A nanobody against 6-carboxy-5,6,7,8-tetrahydropterin synthase

Picture a glycine in a surface loop, flanked by a glutamate and an arginine, with no side chain of its own to cover its backbone. It belongs to our target, 6-carboxy-5,6,7,8-tetrahydropterin synthase from a Deltaproteobacteria bacterium, and our binder is a nanobody of 124 residues. Nothing here is measured: the structures are predictions, and every judgment about binding is drawn from them.

The target sequence is: MFTVYKERIFSAAHQVLEPDGTLEPVHGHNWRLKVHVSARGLDQRAMVIDFHHLDRVMTEVLSPFEGRLLNDVPPFHDTSPTAENVARHLFETIARRIDDDRVRVRRVELWETEDACAIFERPPSGIES

The starting nanobody is: QVQLVESGGGLVQAGDSLRLACAASGIIDSILSLGWFRQAPGKEREYIARISLETGYKYYADSVKGRYTISRDNAKNTAYLQMNSLKPEDTANYYCAALVSEYSSGEFYFIDYWGQGTQVTVSS

Co-folded model of the target and the binder:
Amino acid sequence: MFTVYKERIFSAAHQVLEPDGTLEPVHGHNWRLKVHVSARGLDQRAMVIDFHHLDRVMTEVLSPFEGRLLNDVPPFHDTSPTAENVARHLFETIARRIDDDRVRVRRVELWETEDACAIFERPPSGIES
Amino acid sequence: QVQLVESGGGLVQAGDSLRLACAASGIIDSILSLGWFRQAPGKEREYIARISLETGYKYYADSVKGRYTISRDNAKNTAYLQMNSLKPEDTANYYCAALVSEYSSGEFYFIDYWGQGTQVTVSS
């Protein structure tokens, strides 16, 4: 099985919604997104996926968030925009554009800071959700 | 730059209402949200409400939910905090804050601007 990835940085602010009813400060970050794409076989160009195509999909998916307050972008008005929830949302949105019979998005890594990362990934083969 | 001017503070009786205003001026097109904090003597600053200027989405701390209402007048670039059923524990210095997104050299970055505060005192 082959796996490739692309990284993108995007700038966005968020306010985490606390279950204890307090408001946390709004914080801005330079988020780092890494998207892993896998295939068991290569295409006619000997690739998992064209890196330019993956880059374009990532750009399109990230554009609604750039320079924005994540809480203003669906679904994060009612769903707390934690790194975990954002990573899951980005995984699902990118997978809808990328996935086919041969190619699958396997994993999203979302770095809030240099040392804080949330990962959302597809279960190993033979384990269904 | 963004400047924030608060108004509407004062001395009131328990159970009374009061309306605070926060007028924004300067480079206002980049303001994402206006919010209110309060700080009582000897306590940490508490974030109590905010409103997103693009969407009008509102957020409240549970300590004030149901008693306070945040609103906006985009024509005046002003946020309001309507405070009802005031209690002595609402006595605090109330600060307006603006979150600003600026685009420079191909990147976004975020800056907080603060007002000077307005005192609210609730007597029993």

We number straight along each chain, without an antibody scheme. That glycine is the target's Gly67. The site also takes in strands around Ala13 and Gly28, a loop running through Leu23 and Val26, and a helix carrying Asn71 and Asp72. The nanobody's CDR3 loop lies over Gly67 and the strands, CDR2 faces the helix and its neighbors, and the framework meets the Leu23 loop. Each trial alters the best design so far, which we call the current lead.

Trial 1 makes Y57T in CDR2 and F108T in CDR3, and it ranks far worse than the start. The binder's Tyr57 rests on the target's Asp72 and His77, while threonine finds no lasting partner. Phe108 covers the target's Ser11, Glu66 and Gly67, and threonine keeps only Ser11. The binder's Thr55 also loses its hydrogen bond to Asp72, and its Tyr59 leaves Leu17. Shrinking the rings probably costs buried surface, though we cannot divide the blame.

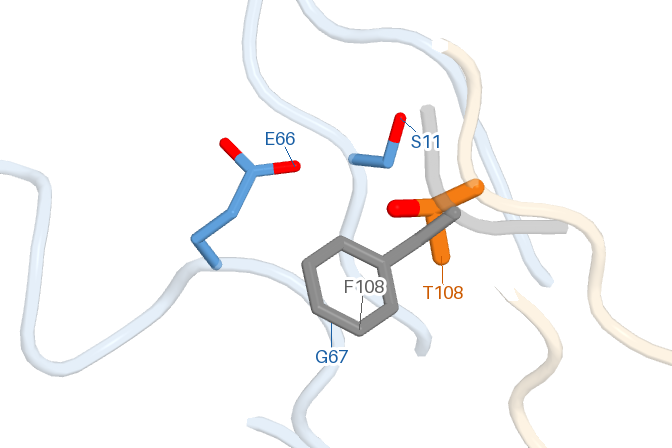
F108T beside the target's Ser11, Glu66 and Gly67, with the old side chain gray, the new one orange and target residues blue. Throughout, dashed lines are the polar contacts of just the one model drawn; only those that persist from model to model count as bonds in the text.

Trial 2 pairs K58T with E107R, ranks better, and becomes the current lead. Position 58 in CDR2 has no steady contact either way. In CDR3, Glu107 has none either, but the longer arginine reaches the target's Asn30. Meanwhile the binder's Leu32 settles against the target's Arg68. The extra contact may help, but the gain belongs to the pair.

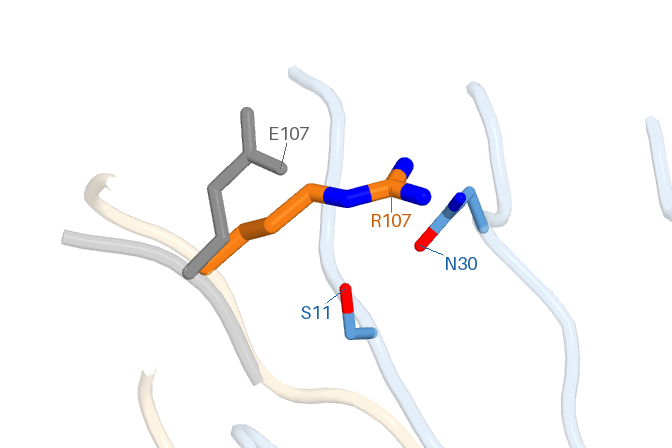
E107R with the target's Ser11 and Asn30.

With L32F and S101A, trial 3 ranks far worse, and the prediction no longer places the nanobody with confidence. In the current lead, Leu32 in CDR1 touches the target's Arg68, and Ser101 in CDR3 hydrogen-bonds to the backbone of Gly67. Alanine has no hydroxyl for that bond, and phenylalanine may crowd its neighbors. Either could be responsible.

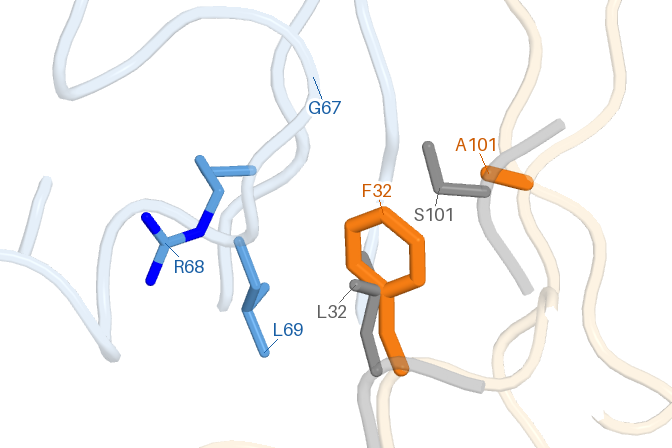
L32F and S101A near the target's Gly67, Arg68 and Leu69.

Trial 4 tests Y57R alone, and the result ranks far worse. Like the tyrosine, the arginine lies against the target's His77, and it even adds a hydrogen bond to that residue's backbone. Elsewhere, the binder's Leu32 lets go of Arg68. These contacts do not explain so large a fall.

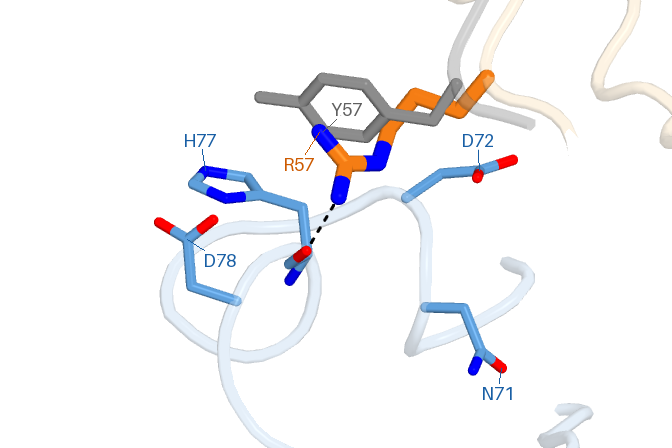
Y57R among the target's Asn71, Asp72, His77 and Asp78.

In trial 5, L32Y and Y59Q together rank far worse, leaving no trustworthy model of the complex. Again a ring replaces the leucine next to the target's Arg68. In CDR2, the binder's Tyr59 hydrogen-bonds to the backbone of Asn71 in the current lead. Glutamine can form such bonds too, but it is shorter and more flexible, so it may be a poor stand-in.

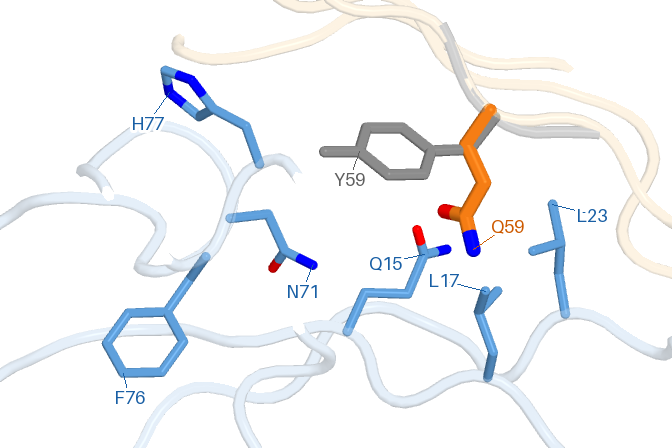
Y59Q, laid onto the earlier design's pose, with the target's Leu17, Leu23, Asn71 and His77.

Trial 6 combines S33Y and Y59L, and this one ranks worse. The binder's Ser33 in CDR1 only grazes the target's Leu69, whereas tyrosine reaches Val26. Leucine at 59 gives up the bond to Asn71 and nestles against the target's Leu17 and Leu23. The binder's Ala61 also meets Leu23, and Phe108 gains a backbone hydrogen bond with Ser11. Perhaps the new packing only partly repays the loss of the tyrosine.

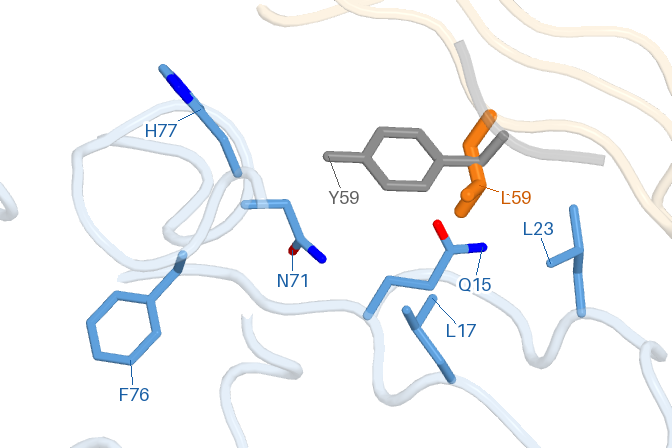
Y59L with the target's Leu17, Leu23, Asn71 and His77.

Trial 7 brings S101P and F110D into CDR3, and it ranks far worse, with the binding position left uncertain. In the current lead, Phe110 spreads over the target's Ser11, Ala12, Ala13, Gly28 and Gly67. Such small residues leave room for a flat ring, while aspartate would put a charge on a largely nonpolar patch. Proline also removes the hydroxyl that bonds to Gly67 and constrains the loop, so there are two suspects.

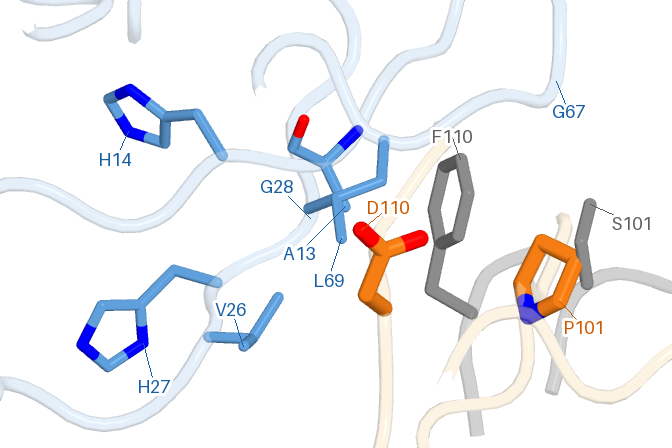
F110D and S101P, laid onto the earlier design's pose, near the target's Ala13, Gly28 and Gly67.

Y59L and F110D make up trial 8, which ranks far worse and yields no reliable placement. The changes remove the tyrosine that bonds to the target's Asn71 and the ring over Ala13 and Gly28. Since leucine at 59 still allows a complex in trial 6, suspicion leans toward the aspartate, although it is not tested alone.

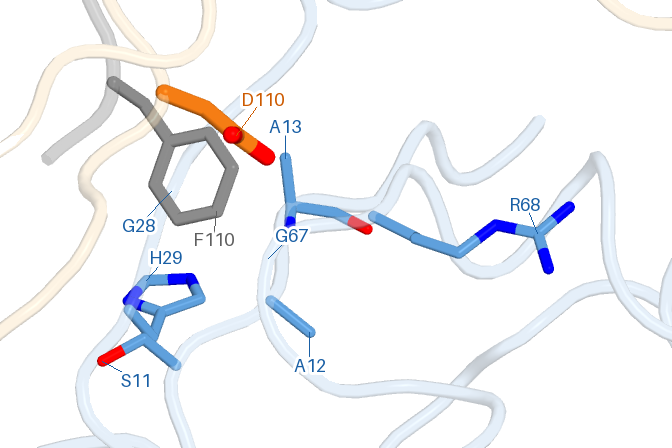
F110D, laid onto the earlier design's pose, over the target's Ser11, Ala12, Ala13, Gly28 and Gly67.

Trial 9 tries R107K with F110Y, and the design ranks far worse, again without a dependable pose. Both changes look conservative. Lysine keeps the charge of the arginine that touches the target's Asn30, and tyrosine keeps the ring at 110. The added hydroxyl may find no room against the target's strands, but we cannot clear the lysine.

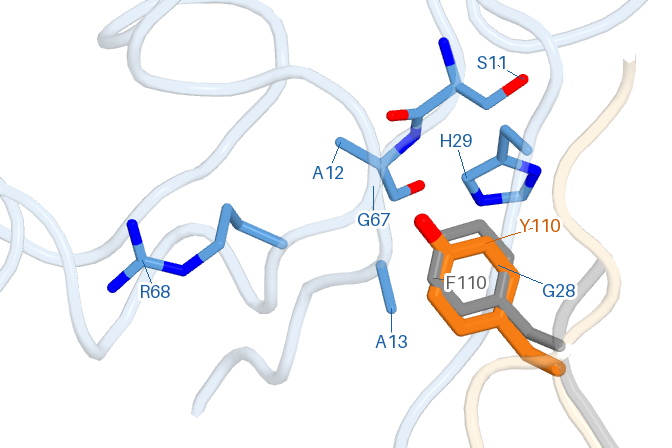
F110Y at the target's Ser11, Ala12, Ala13, Gly28 and Gly67.

For trial 10 the changes are Y59T and F108V, and the pair ranks far worse, its docking unresolved. Two long aromatics become short, branched side chains. Threonine probably cannot span the distance to the target's Asn71, and valine would cover less of Glu66 and Gly67.

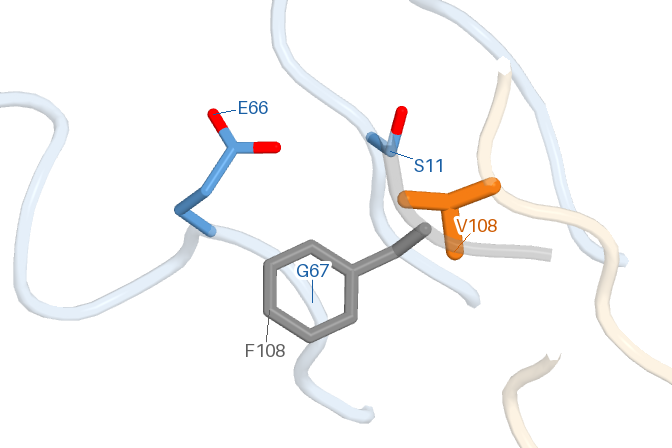
F108V next to the target's Ser11, Glu66 and Gly67.

On its own, Y59D ranks far worse in trial 11. The bond to the target's Asn71 disappears, and the aspartate merely brushes Leu23. The binder's Arg50 gains a salt bridge with Asp72, and its Arg107 reaches Ile9. But its Tyr47 leaves Pro25, Thr55 leaves Asp72, and Asp62 loses a backbone hydrogen bond to Gly21. One change disturbs a broad area, which suggests that a bulky, uncharged residue at 59 helps seat this side of the nanobody.

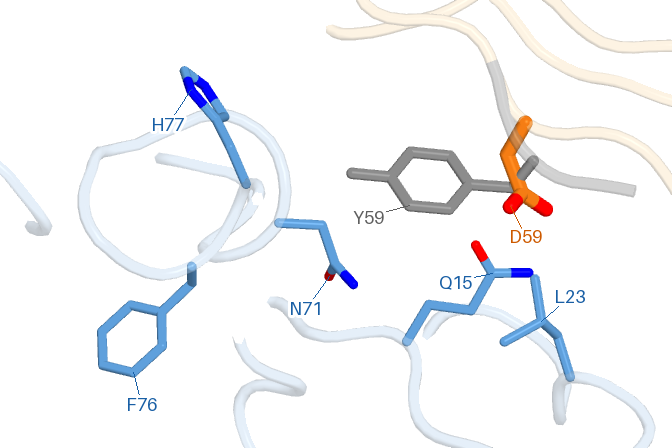
Y59D with the target's Gln15, Leu23, Asn71 and His77.

Trial 12 makes F108Y, which ranks about level with the current lead and is not kept. Tyrosine lies on the target's Glu66 and Gly67 just as phenylalanine does. This position apparently has room for a hydroxyl and gains nothing from it.

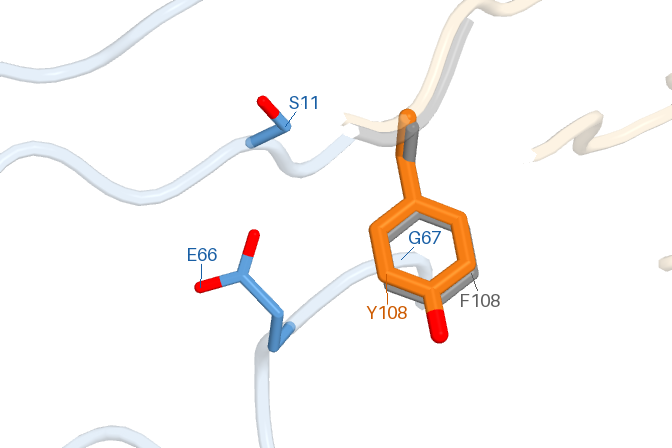
F108Y against the target's Ser11, Glu66 and Gly67.

Trial 13 joins Y57R to L99F, and the combination ranks better, giving us a new current lead. Arginine at 57 stays on the target's His77 and forms a salt bridge with Asp78. In CDR3, Leu99 touches the target's Val26, and the larger phenylalanine extends to Ala13 as well. The binder's Arg50 also reaches Val26 and Phe108 makes a backbone hydrogen bond with Ser11, while Leu32 leaves Arg68. This design differs from trial 4 only by L99F, so with arginine at 57, the phenylalanine makes the difference, plausibly by filling nonpolar space. We do not learn whether the arginine itself helps.

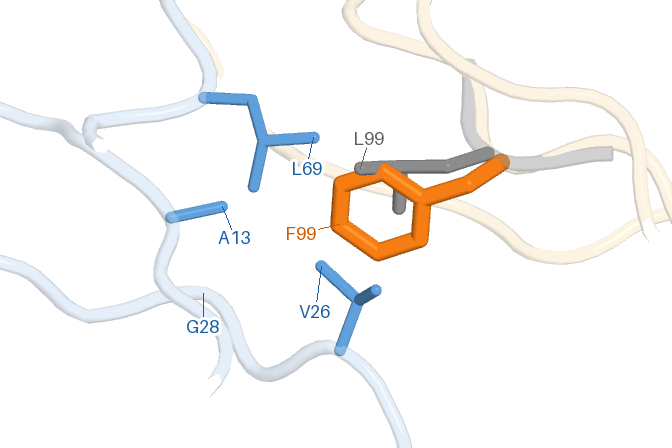
L99F with the target's Ala13, Val26, Gly28 and Leu69.

The single change in trial 14 is F110L, and it ranks far worse, with no convincing complex predicted. Leucine is still hydrophobic, but it lacks the broad face that phenylalanine lays across the target's Ser11, Ala12, Ala13, Gly28 and Gly67. Here position 110 alone accounts for the fall. Taken with the aspartate and tyrosine variants, this points to a need for a flat, wholly nonpolar ring.

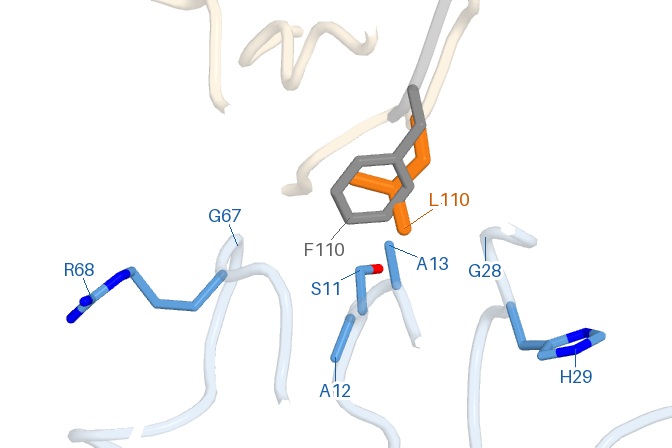
F110L over the target's Ser11, Ala12, Ala13, Gly28 and Gly67.

Trial 15 introduces D112Y in CDR3, which ranks better and takes over as the current lead. Asp112 has no steady partner, while tyrosine hydrogen-bonds to the backbone of the target's Val26. Around it, the binder's Phe37 meets Pro25, Tyr59 meets Leu23, and Phe99 adds His27. The longer, neutral side chain seems to draw the nanobody closer to this loop.

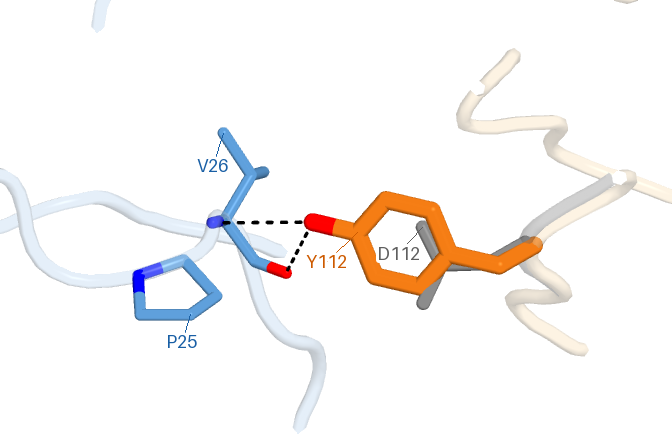
D112Y beside the target's Pro25 and Val26.

T55S and F99L come together in trial 16, and they rank worse. In CDR2, threonine's packing on the target's Asp72 gives way to a hydrogen bond from serine. Leucine at 99 keeps Val26 but loses Ala13 and His27. That agrees with the earlier evidence for phenylalanine, though the serine may share the cost.

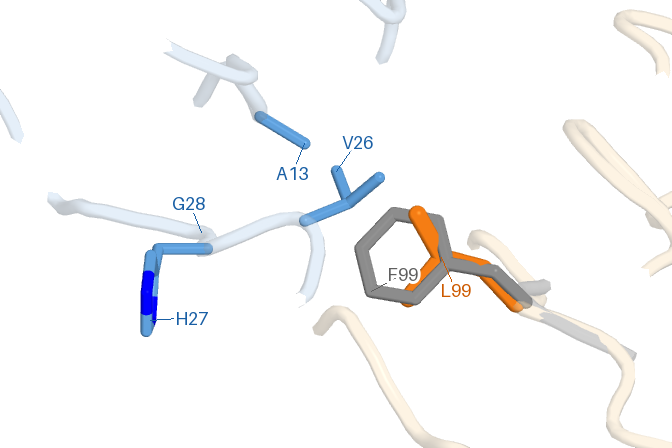
F99L with the target's Ala13, Val26, His27 and Gly28.

The best design overall is the one from trial 15, carrying Y57R, K58T, L99F, E107R and D112Y. It ranks far better than the start, and its interface is predicted with confidence.

Its sequence is: QVQLVESGGGLVQAGDSLRLACAASGIIDSILSLGWFRQAPGKEREYIARISLETGRTYYADSVKGRYTISRDNAKNTAYLQMNSLKPEDTANYYCAAFVSEYSSGRFYFIYYWGQGTQVTVSS

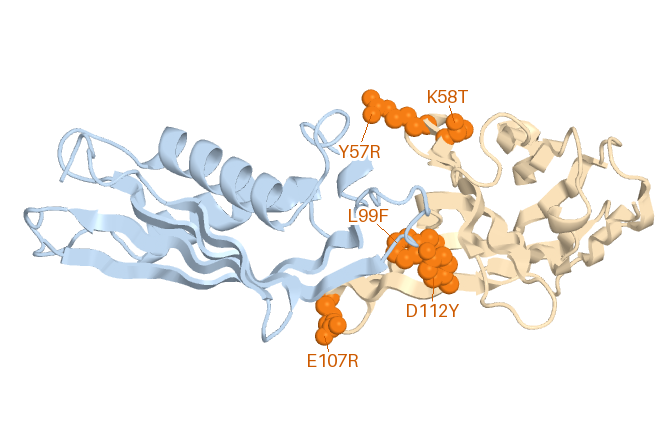
The whole final complex, with the target pale blue, the binder pale orange and the side chains that differ from the start as orange spheres.

So what does this target want? The predictions favor an aromatic CDR3: phenylalanine at 110 over the small residues around the target's Ala13 and Gly28, phenylalanine at 99 against Val26, either phenylalanine or tyrosine at 108 on Glu66 and Gly67, and tyrosine at 112 reaching the Val26 backbone. Ser101 supplies a hydrogen bond to Gly67, though it is never changed alone.

In CDR2 they favor keeping Tyr59, which ends up against the target's Leu23, and they accept arginine at 57, near Asp78, when Phe99 accompanies it. The binder's Arg50, Ser52 and Glu54 make polar links to Gln15, Asp72 and Arg68 respectively, and framework residues Phe37, Tyr47 and Asp62 hold the loop from Gly21 to Pro25, all untested by substitution.

The predictions discourage replacing Phe110, even with another hydrophobic residue, and putting a short or charged side chain at 59. Less certainly, since these changes come only in pairs, they discourage rings at 32, small side chains at 108, and removing the hydroxyl at 101.